# Antibody Fv replacements against an Hpt domain-containing protein

Target, an Hpt domain-containing protein from Tranquillimonas rosea (possibly just one domain of it): MNRASSQAQFDGQVSAIRDQFLAGLPDRILEMEALCVALRRAPDRGRIDQLGMHLHKIAGIAGSLGYARLGETARRADATVSQAPAEASAAALWHEIEAQVEQCLDDMEDALDALDRSA

Starting Fv: VH: QVQLQQWGAGLLKPSETLSLTCGVYGESLSIAIWSWVRQPPGKRLEWIGEIFLNGITFYHPSLKSRVTISLDMSKNQFSLNLTSVTAADTAVYFCARSGIGKYTPLSPWGQGTLVTVSS VL: DIQMTQSPSFVSASVGDRVTITCRASQGIGDRLAWYQQKPGKAPKLVIYAASTLQSGVPSRFSGSGSGTEFTLTISSLQPEDFATYYCQHDYSILSFGQGTKLEIK

Predicted structure:
């Protein structure tokens, strides 16, 4: 069994997935920030659910790419949104997740900053 | 270096429609939030509303029944319409920009247009 | 709706003086506070955002502090070009401005 060859192939696949995730972050950050601005103007369940979709996608992959805090924070906020009953107050939901969403945004910005330094 | 220039009629009679346009130079409309603010003579600034790149608008509740903010992507302009004006609408009107981000301060501003509604 | 109250309404001061202007929000707004400078006949100019972050191109004699409901703008050594009206503004919800503080030469 060639362990070194199999490990190199696995590392290459993770690196390619990380590059694709990072390449999509500028658009994801822009979309999530626009949702946050709108939610500060007027809490709205539809926009909270749109944030939830972003959080779900982040939670599904960020941890395995080495972004542990981003993945964990996204997972907690995603759970809060997805488990909320349909009649839940949009204002209360937004206040509950707002700090976690801001932390995710900060962590995604930090990931982009680290990429710029490595280039 | 984004610059905003604004124009429109400055003298109106009661019941007419206020119509102002703001031209944006040095940046596409698609990357920011575009706002209108007014200042009655000798009084504080009043936020009127804003429009996002996707066409979503937010208006001050006291004005929302009379106000429309619109984008013209082909001319890189955005506009303000305020219907059924009265003397209380006399003010200097400013357009302004904010980036989509964690904070949404207003910078830069247009040069201002005095709109006077005669009695 | 969040009420923004500035004090004092006006300040009379001399070049070189240290000036502090206060803004109070009717409820907590975190650090979501901006300060603007406006000279007669001109548009406002952003000085500080996020309570304490200096806008690019603004002199370092300007500083801001506070969080929650109480905020201050400080000018450490007044210059002739600093005489203007100053407004605070929050973006915590629907944007609103304070009533202004006019800074006049003594």
């Amino acid at each position: 069994m060639n362990r070194a060859s199999s490990q190199a192939q696995f590392d290459g696949q993770v690196s390619a997935i990380r590059d694709q995730f990072l390449a999509g972050l500028p658009d994801r950050i822009l979309e999530m920030e626009a949702l946050c601005v709108a939610l500060r103007r007027a809490p709205d369940r539809g926009r909270i659910d749109q944030l939830g979709m972003h959080l779900h996608k982040i939670a599904g992959i960020a941890g395995s790419l080495g972004y542990a805090r981003l993945g964990e924070t996204a997972r907690r906020a995603d759970a809060t949104v997805s488990q909320a009953p349909a009649e839940a107050s949009a204002a209360a939901l937004w206040h509950e997740i707002e700090a976690q969403v801001e932390q995710c945004l900060d962590d995604m910005e930090d990931a982009l900053d680290a990429l710029d330094r490595s280039a | 270096q984004v610059q905003l220039q604004q124009w429109g009629a400055g003298l109106l009679k009661p019941s007419e429609t206020l119509s102002l346009t703001c031209g944006v130079y040095g940046e596409s409309l698609s990357i920011a939030i575009w706002s209108w603010v007014r200042q009655p003579p000798g009084k504080r600034l009043e936020w009127i509303g804003e429009i996002f790149l996707n066409g979503i608008t937010f208006y001050h509740p006291s004005l929302k029944s009379r106000v429309t903010i619109s984008l013209d992507m082909s001319k890189n302009q955005f506009s303000l319409n305020l219907t059924s004006v009265t003397a209380a609408d006399t003010a200097v009107y400013f357009c302004a920009r904010s980036g989509i981000g964690k904070y949404t301060p207003l910078s830069p501003w247009g040069q201002g247009t005095l709109v006077t509604v005669s009695s | 709706d969040i009420q923004m109250t500035q004090s004092p309404s006006f300040v009379s001061a001399s070049v070189g003086d240290r000036v502090t202007i206060t803004c109070r929000a009717s409820q907590g707004i975190g650090d979501r506070l901006a300060w603007y400078q406006q000279k007669p006949g001109k548009a406002p100019k952003l000085v500080i955002y996020a309570a304490s972050t200096l806008q690019s191109g603004v002199p370092s004699r300007f500083s801001g502090s506070g969080s929650g409901t109480e905020f201050t703008l400080t000018i450490s050594s007044l210059q002739p070009e600093d005489f203007a009206t100053y407004y605070c503004q929050h973006d915590y919800s629907i944007l609103s401005f304070g009533q202004g503080t006019k800074l006049e030469i003594k």

The site is mostly helical, with a hydrophobic patch (L30, A34, V37, A38) alongside the charged E33, R40, R41 and R47. Numbering runs sequentially along each chain. Antibody residues are marked VH or VL, and unmarked residues belong to the target. All structures and binding effects here are computed predictions, not measurements.

At the start, VH I33, F52, F58, I100 and T104 cover the patch. R41 forms a salt bridge with VH E50 and a hydrogen bond with VH T104, while VH K102 pairs with D106. Each mutant is compared with the parent sequence, meaning the best design up to that point.

## 1. VL R32Y

VL R32, in CDR-L1, packs against R40, putting two positive charges close together. With tyrosine there, predicted affinity is about unchanged, and the parent sequence stays.

The ring still lies against R40, the like-charge pairing is gone, and VH K102 gains a salt bridge to E102. Either the repulsion costs little, or something offsets its removal.

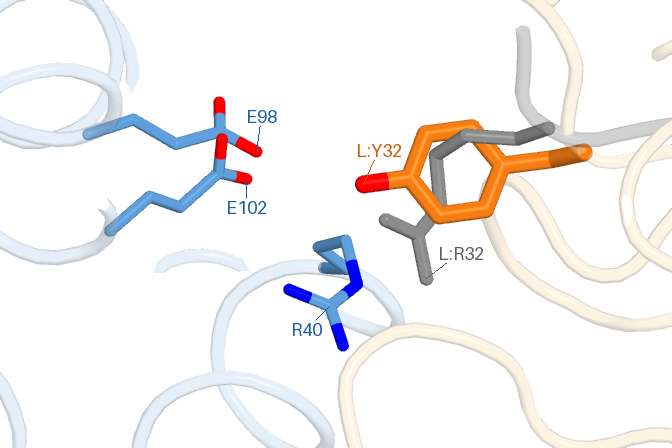
VL R32Y near target R40, E98 and E102, with the old side chain gray, the new one orange and target residues blue. The close-ups each come from a single predicted structure, whose polar contacts are dashed; the discussion ignores those that don't recur across predictions.

## 2. VL I94W

VL I94, in CDR-L3, only grazes R40 and R41. Computed binding goes down sharply with tryptophan, so isoleucine stays.

The mutant has no reliably predicted pose. Tryptophan can stack on arginine, but its rigid double ring may be too bulky for this spot.

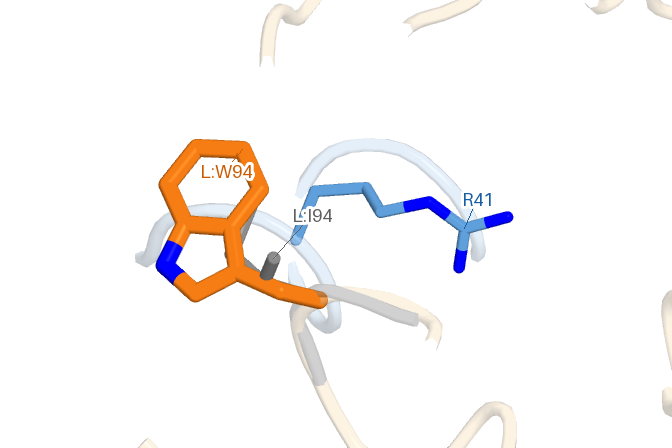
VL I94W with target R41.

## 3. VH A32S

VH A32, in CDR-H1, makes no consistent contact with the target. The serine mutant is superior by the score and becomes the parent sequence.

Serine makes no lasting contact either, so the interface offers no direct explanation. Its hydroxyl might help shape the loop carrying VH I33, which rests on V37.

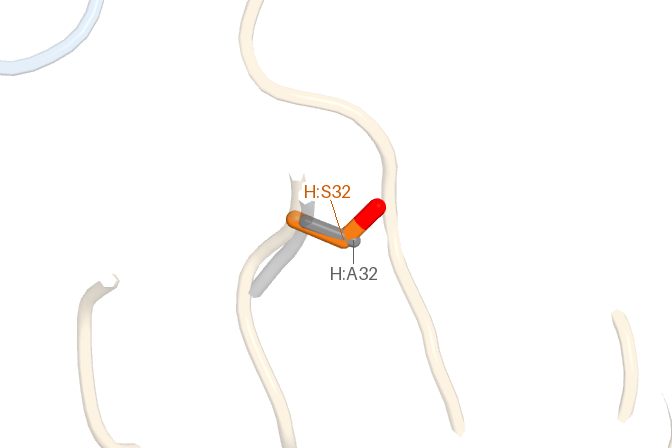
VH A32S, with no target residue near enough to draw.

## 4. VH I100V

VH I100, in CDR-H3, sits against L30, E33 and A34. Shortening it to valine has a strongly negative predicted effect, and the replacement is dropped.

No dependable pose emerges. Valine keeps the branching but has one carbon fewer, which suggests that isoleucine's full reach is needed at this end of the patch.

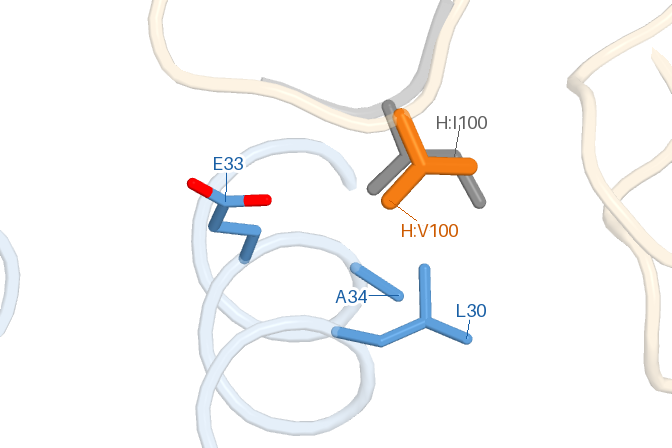
VH I100V with target L30, E33 and A34.

## 5. VL D91S

VL D91, in CDR-L3, brushes R40 and R41. Predicted affinity falls steeply with serine, so aspartate is kept.

Serine touches both arginines just as lightly, but contacts shift elsewhere. VL R32 gains a salt bridge to E98, while VH F58 leaves A42. Two hydrogen bonds present in the parent sequence also disappear: VH T104 to R41, and the backbone bond between VH K102 and R40. The aspartate's negative charge probably helps organize this arginine-rich region despite its sparse contacts.

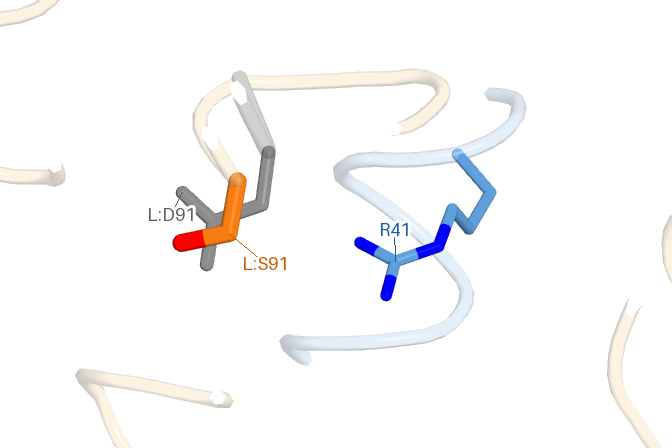
VL D91S with target R41.

## 6. VH E50W

VH E50, in CDR-H2, both packs against R41 and forms a salt bridge with it. The tryptophan mutant is far inferior by the score and is set aside.

Its placement on the target is uncertain. The replacement removes R41's charge partner and adds considerable bulk, and either could account for the result.

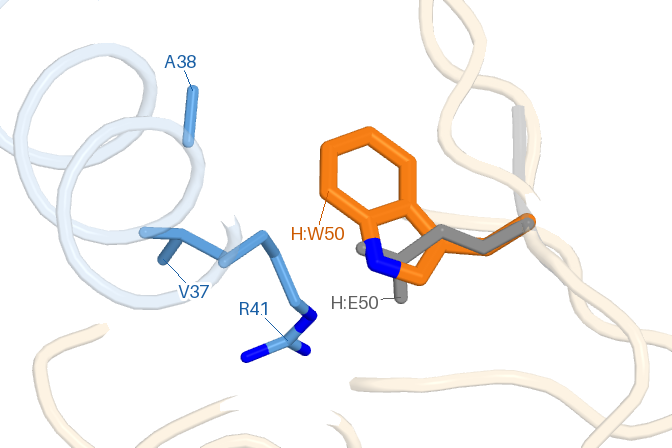
VH E50W laid onto the pose of the parent sequence, with target V37, A38 and R41.

## 7. VH F58L

VH F58, in CDR-H2, spans A38, R41 and the loop residue A42. With leucine, computed binding goes down a long way, and phenylalanine is retained.

Leucine reaches A38 and R41 but misses A42, and VH E50 no longer packs against R41. Hydrophobicity alone seems insufficient. The flat ring probably covers more surface and helps hold R41 beside the glutamate.

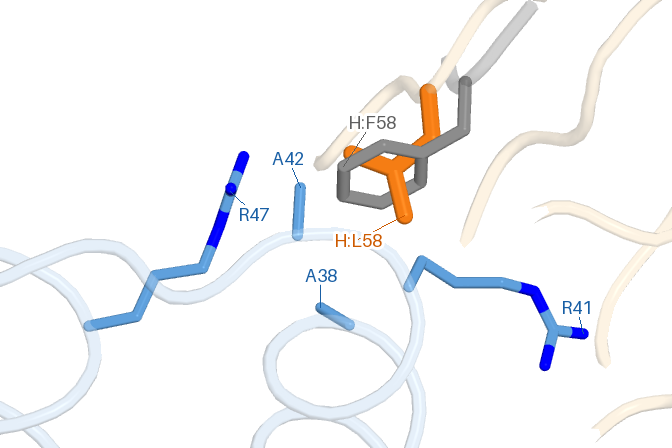
VH F58L with target A38, R41, A42 and R47.

## 8. VL R32K

In the current parent sequence, VL R32 lies against R40 and also forms a salt bridge with E102. The predicted effect of lysine is negative, so arginine stays.

Lysine remains against R40, like charge included, but loses the bridge. VH F58 also loses A42, while VL S93 gains a backbone hydrogen bond to R41. Since tyrosine was tolerated earlier without any charge, a broad, flat group against R40 may suit this position better than a slender amine.

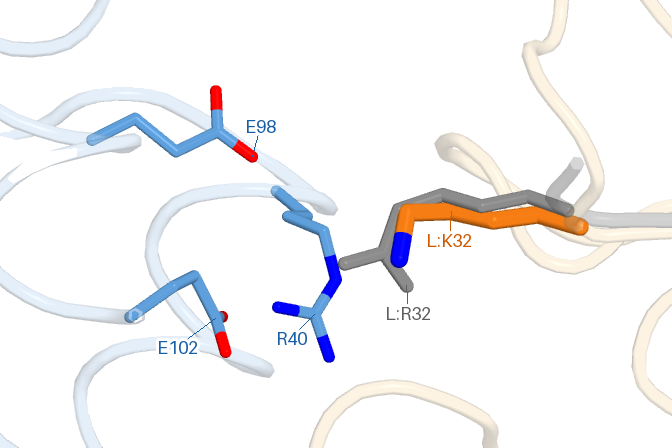
VL R32K with target R40, E98 and E102.

## 9. VL L95I

VL L95, in CDR-L3, rests on R41. The isoleucine mutant is roughly level by the score, leaving the parent sequence in place.

Isoleucine makes the same contact. Either branching pattern apparently provides an adequate nonpolar surface for the arginine.

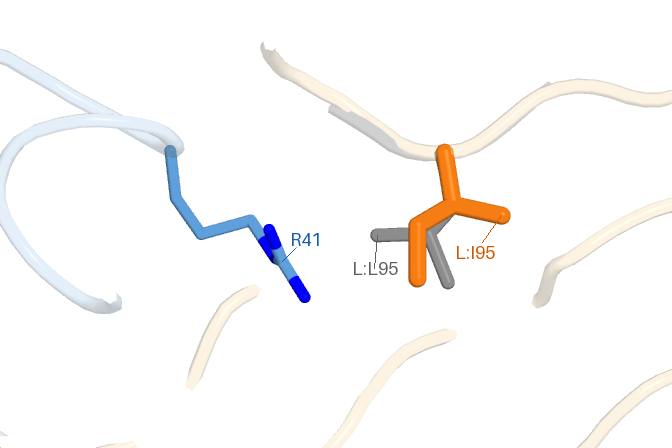
VL L95I with target R41.

## 10. VL Y92F

VL Y92, in CDR-L3, makes only glancing contact with R40 and H95. Predicted affinity falls heavily with phenylalanine, and the replacement is discarded.

The model finds no convincing pose. Only a hydroxyl is removed, and the light contacts do not explain so large a loss. That group may support the loop or a nearby polar network.

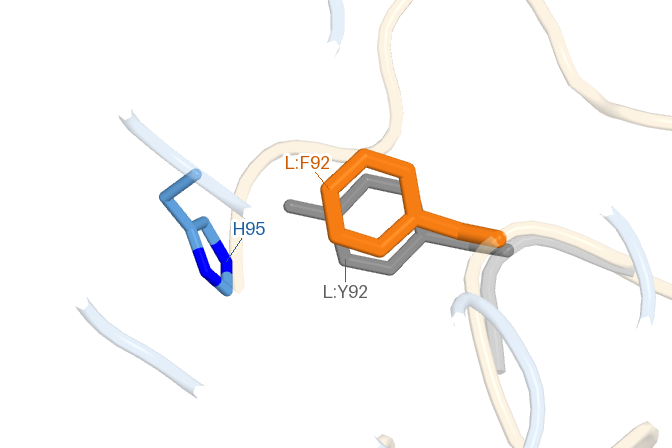
VL Y92F with target H95.

## 11. VL I94L

VL I94 still sits at the fringe of R40 and R41. With leucine, computed binding goes up, and this mutant becomes the parent sequence, carrying VH A32S with it.

Leucine packs properly against R41. Moving the branch one carbon outward probably improves the fit without the bulk that tryptophan brought.

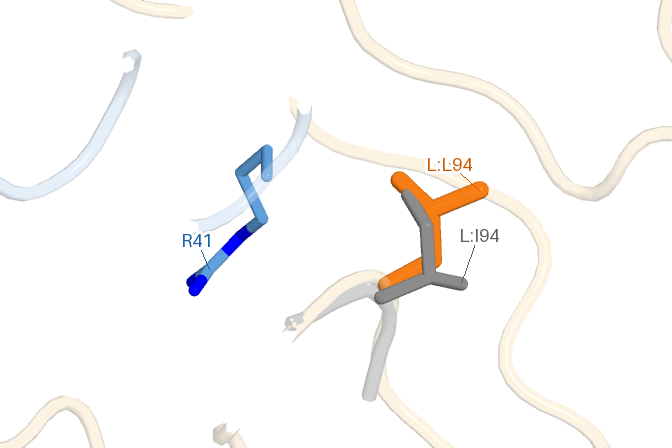
VL I94L with target R41.

## 12. VH I56L

VH I56, in CDR-H2, lies against R47. The predicted effect of leucine is about neutral, so isoleucine remains.

The R47 contact is preserved. The same swap that helps at VL 94 makes little difference here, perhaps because this contact is more peripheral and less demanding of shape.

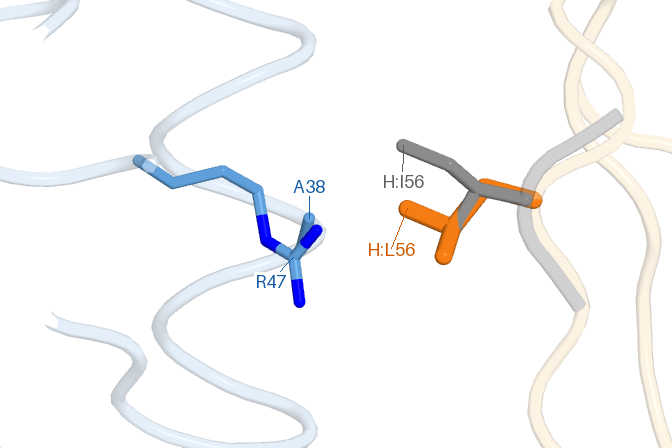
VH I56L with target A38 and R47.

## 13. VH K102N

VH K102, in CDR-H3, now engages R40 through a backbone hydrogen bond. The asparagine mutant is inferior by the score, and lysine is kept.

The hydrogen bond survives, so the direct contacts do not account for the drop. Lysine's length and charge may help near the target's acidic residues, given that it pairs with D106 or E102 in earlier models.

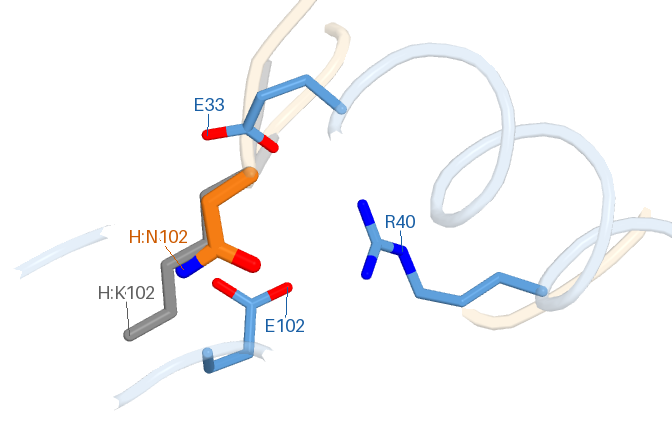
VH K102N with target E33, R40 and E102.

## 14. VH N54Q

VH N54, in CDR-H2, has no persistent target contact. Predicted affinity rises with glutamine, and the replacement is carried forward.

Glutamine also lacks a steady contact, leaving the gain unexplained. An indirect effect on the loop holding VH F52 and L53 is plausible.

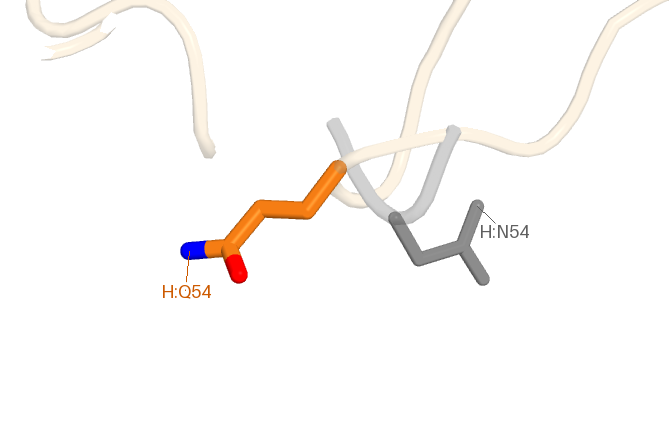
VH N54Q, with no target residue within drawing range.

## The best design

The best design combines VH A32S, VH N54Q and VL I94L: VH: QVQLQQWGAGLLKPSETLSLTCGVYGESLSISIWSWVRQPPGKRLEWIGEIFLQGITFYHPSLKSRVTISLDMSKNQFSLNLTSVTAADTAVYFCARSGIGKYTPLSPWGQGTLVTVSS VL: DIQMTQSPSFVSASVGDRVTITCRASQGIGDRLAWYQQKPGKAPKLVIYAASTLQSGVPSRFSGSGSGTEFTLTISSLQPEDFATYYCQHDYSLLSFGQGTKLEIK

It is far superior to the starting Fv by the score, and its interface is predicted with confidence. Beyond the new VL L94 contact, VH F52 and L53 now pack on A34, and VH G101 and K102 both make backbone hydrogen bonds with R40.

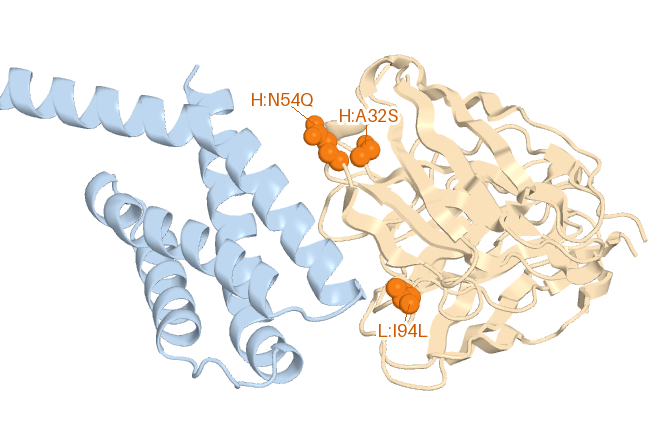
The final complex, with the target pale blue, the Fv pale orange and side chains that differ from the start as orange spheres.

## What this target wants from a binder

The predictions favor enclosing R41 with an acid at VH 50, an aromatic ring at VH 58, and medium-sized aliphatic side chains at VL 94 and 95. Leucine is preferred at VL 94, whereas leucine or isoleucine serves at VL 95 and, near R47, at VH 56.

On the hydrophobic patch, they favor the full length of VH I100. VH I33, F52 and T104 cover V37, though none of them is varied here. Around R40, the models prefer arginine or tyrosine over lysine at VL 32, and lysine over asparagine at VH 102.

The largest predicted losses come from putting tryptophan at VH 50 or VL 94, shrinking VH F58 or I100, and removing the charge of VL D91 or the hydroxyl of VL Y92. Sparse contact is therefore a poor guide to what can be changed freely. It does not rule out gains either, since the predictions favor serine at VH 32 and glutamine at VH 54, neither of which steadily touches the target.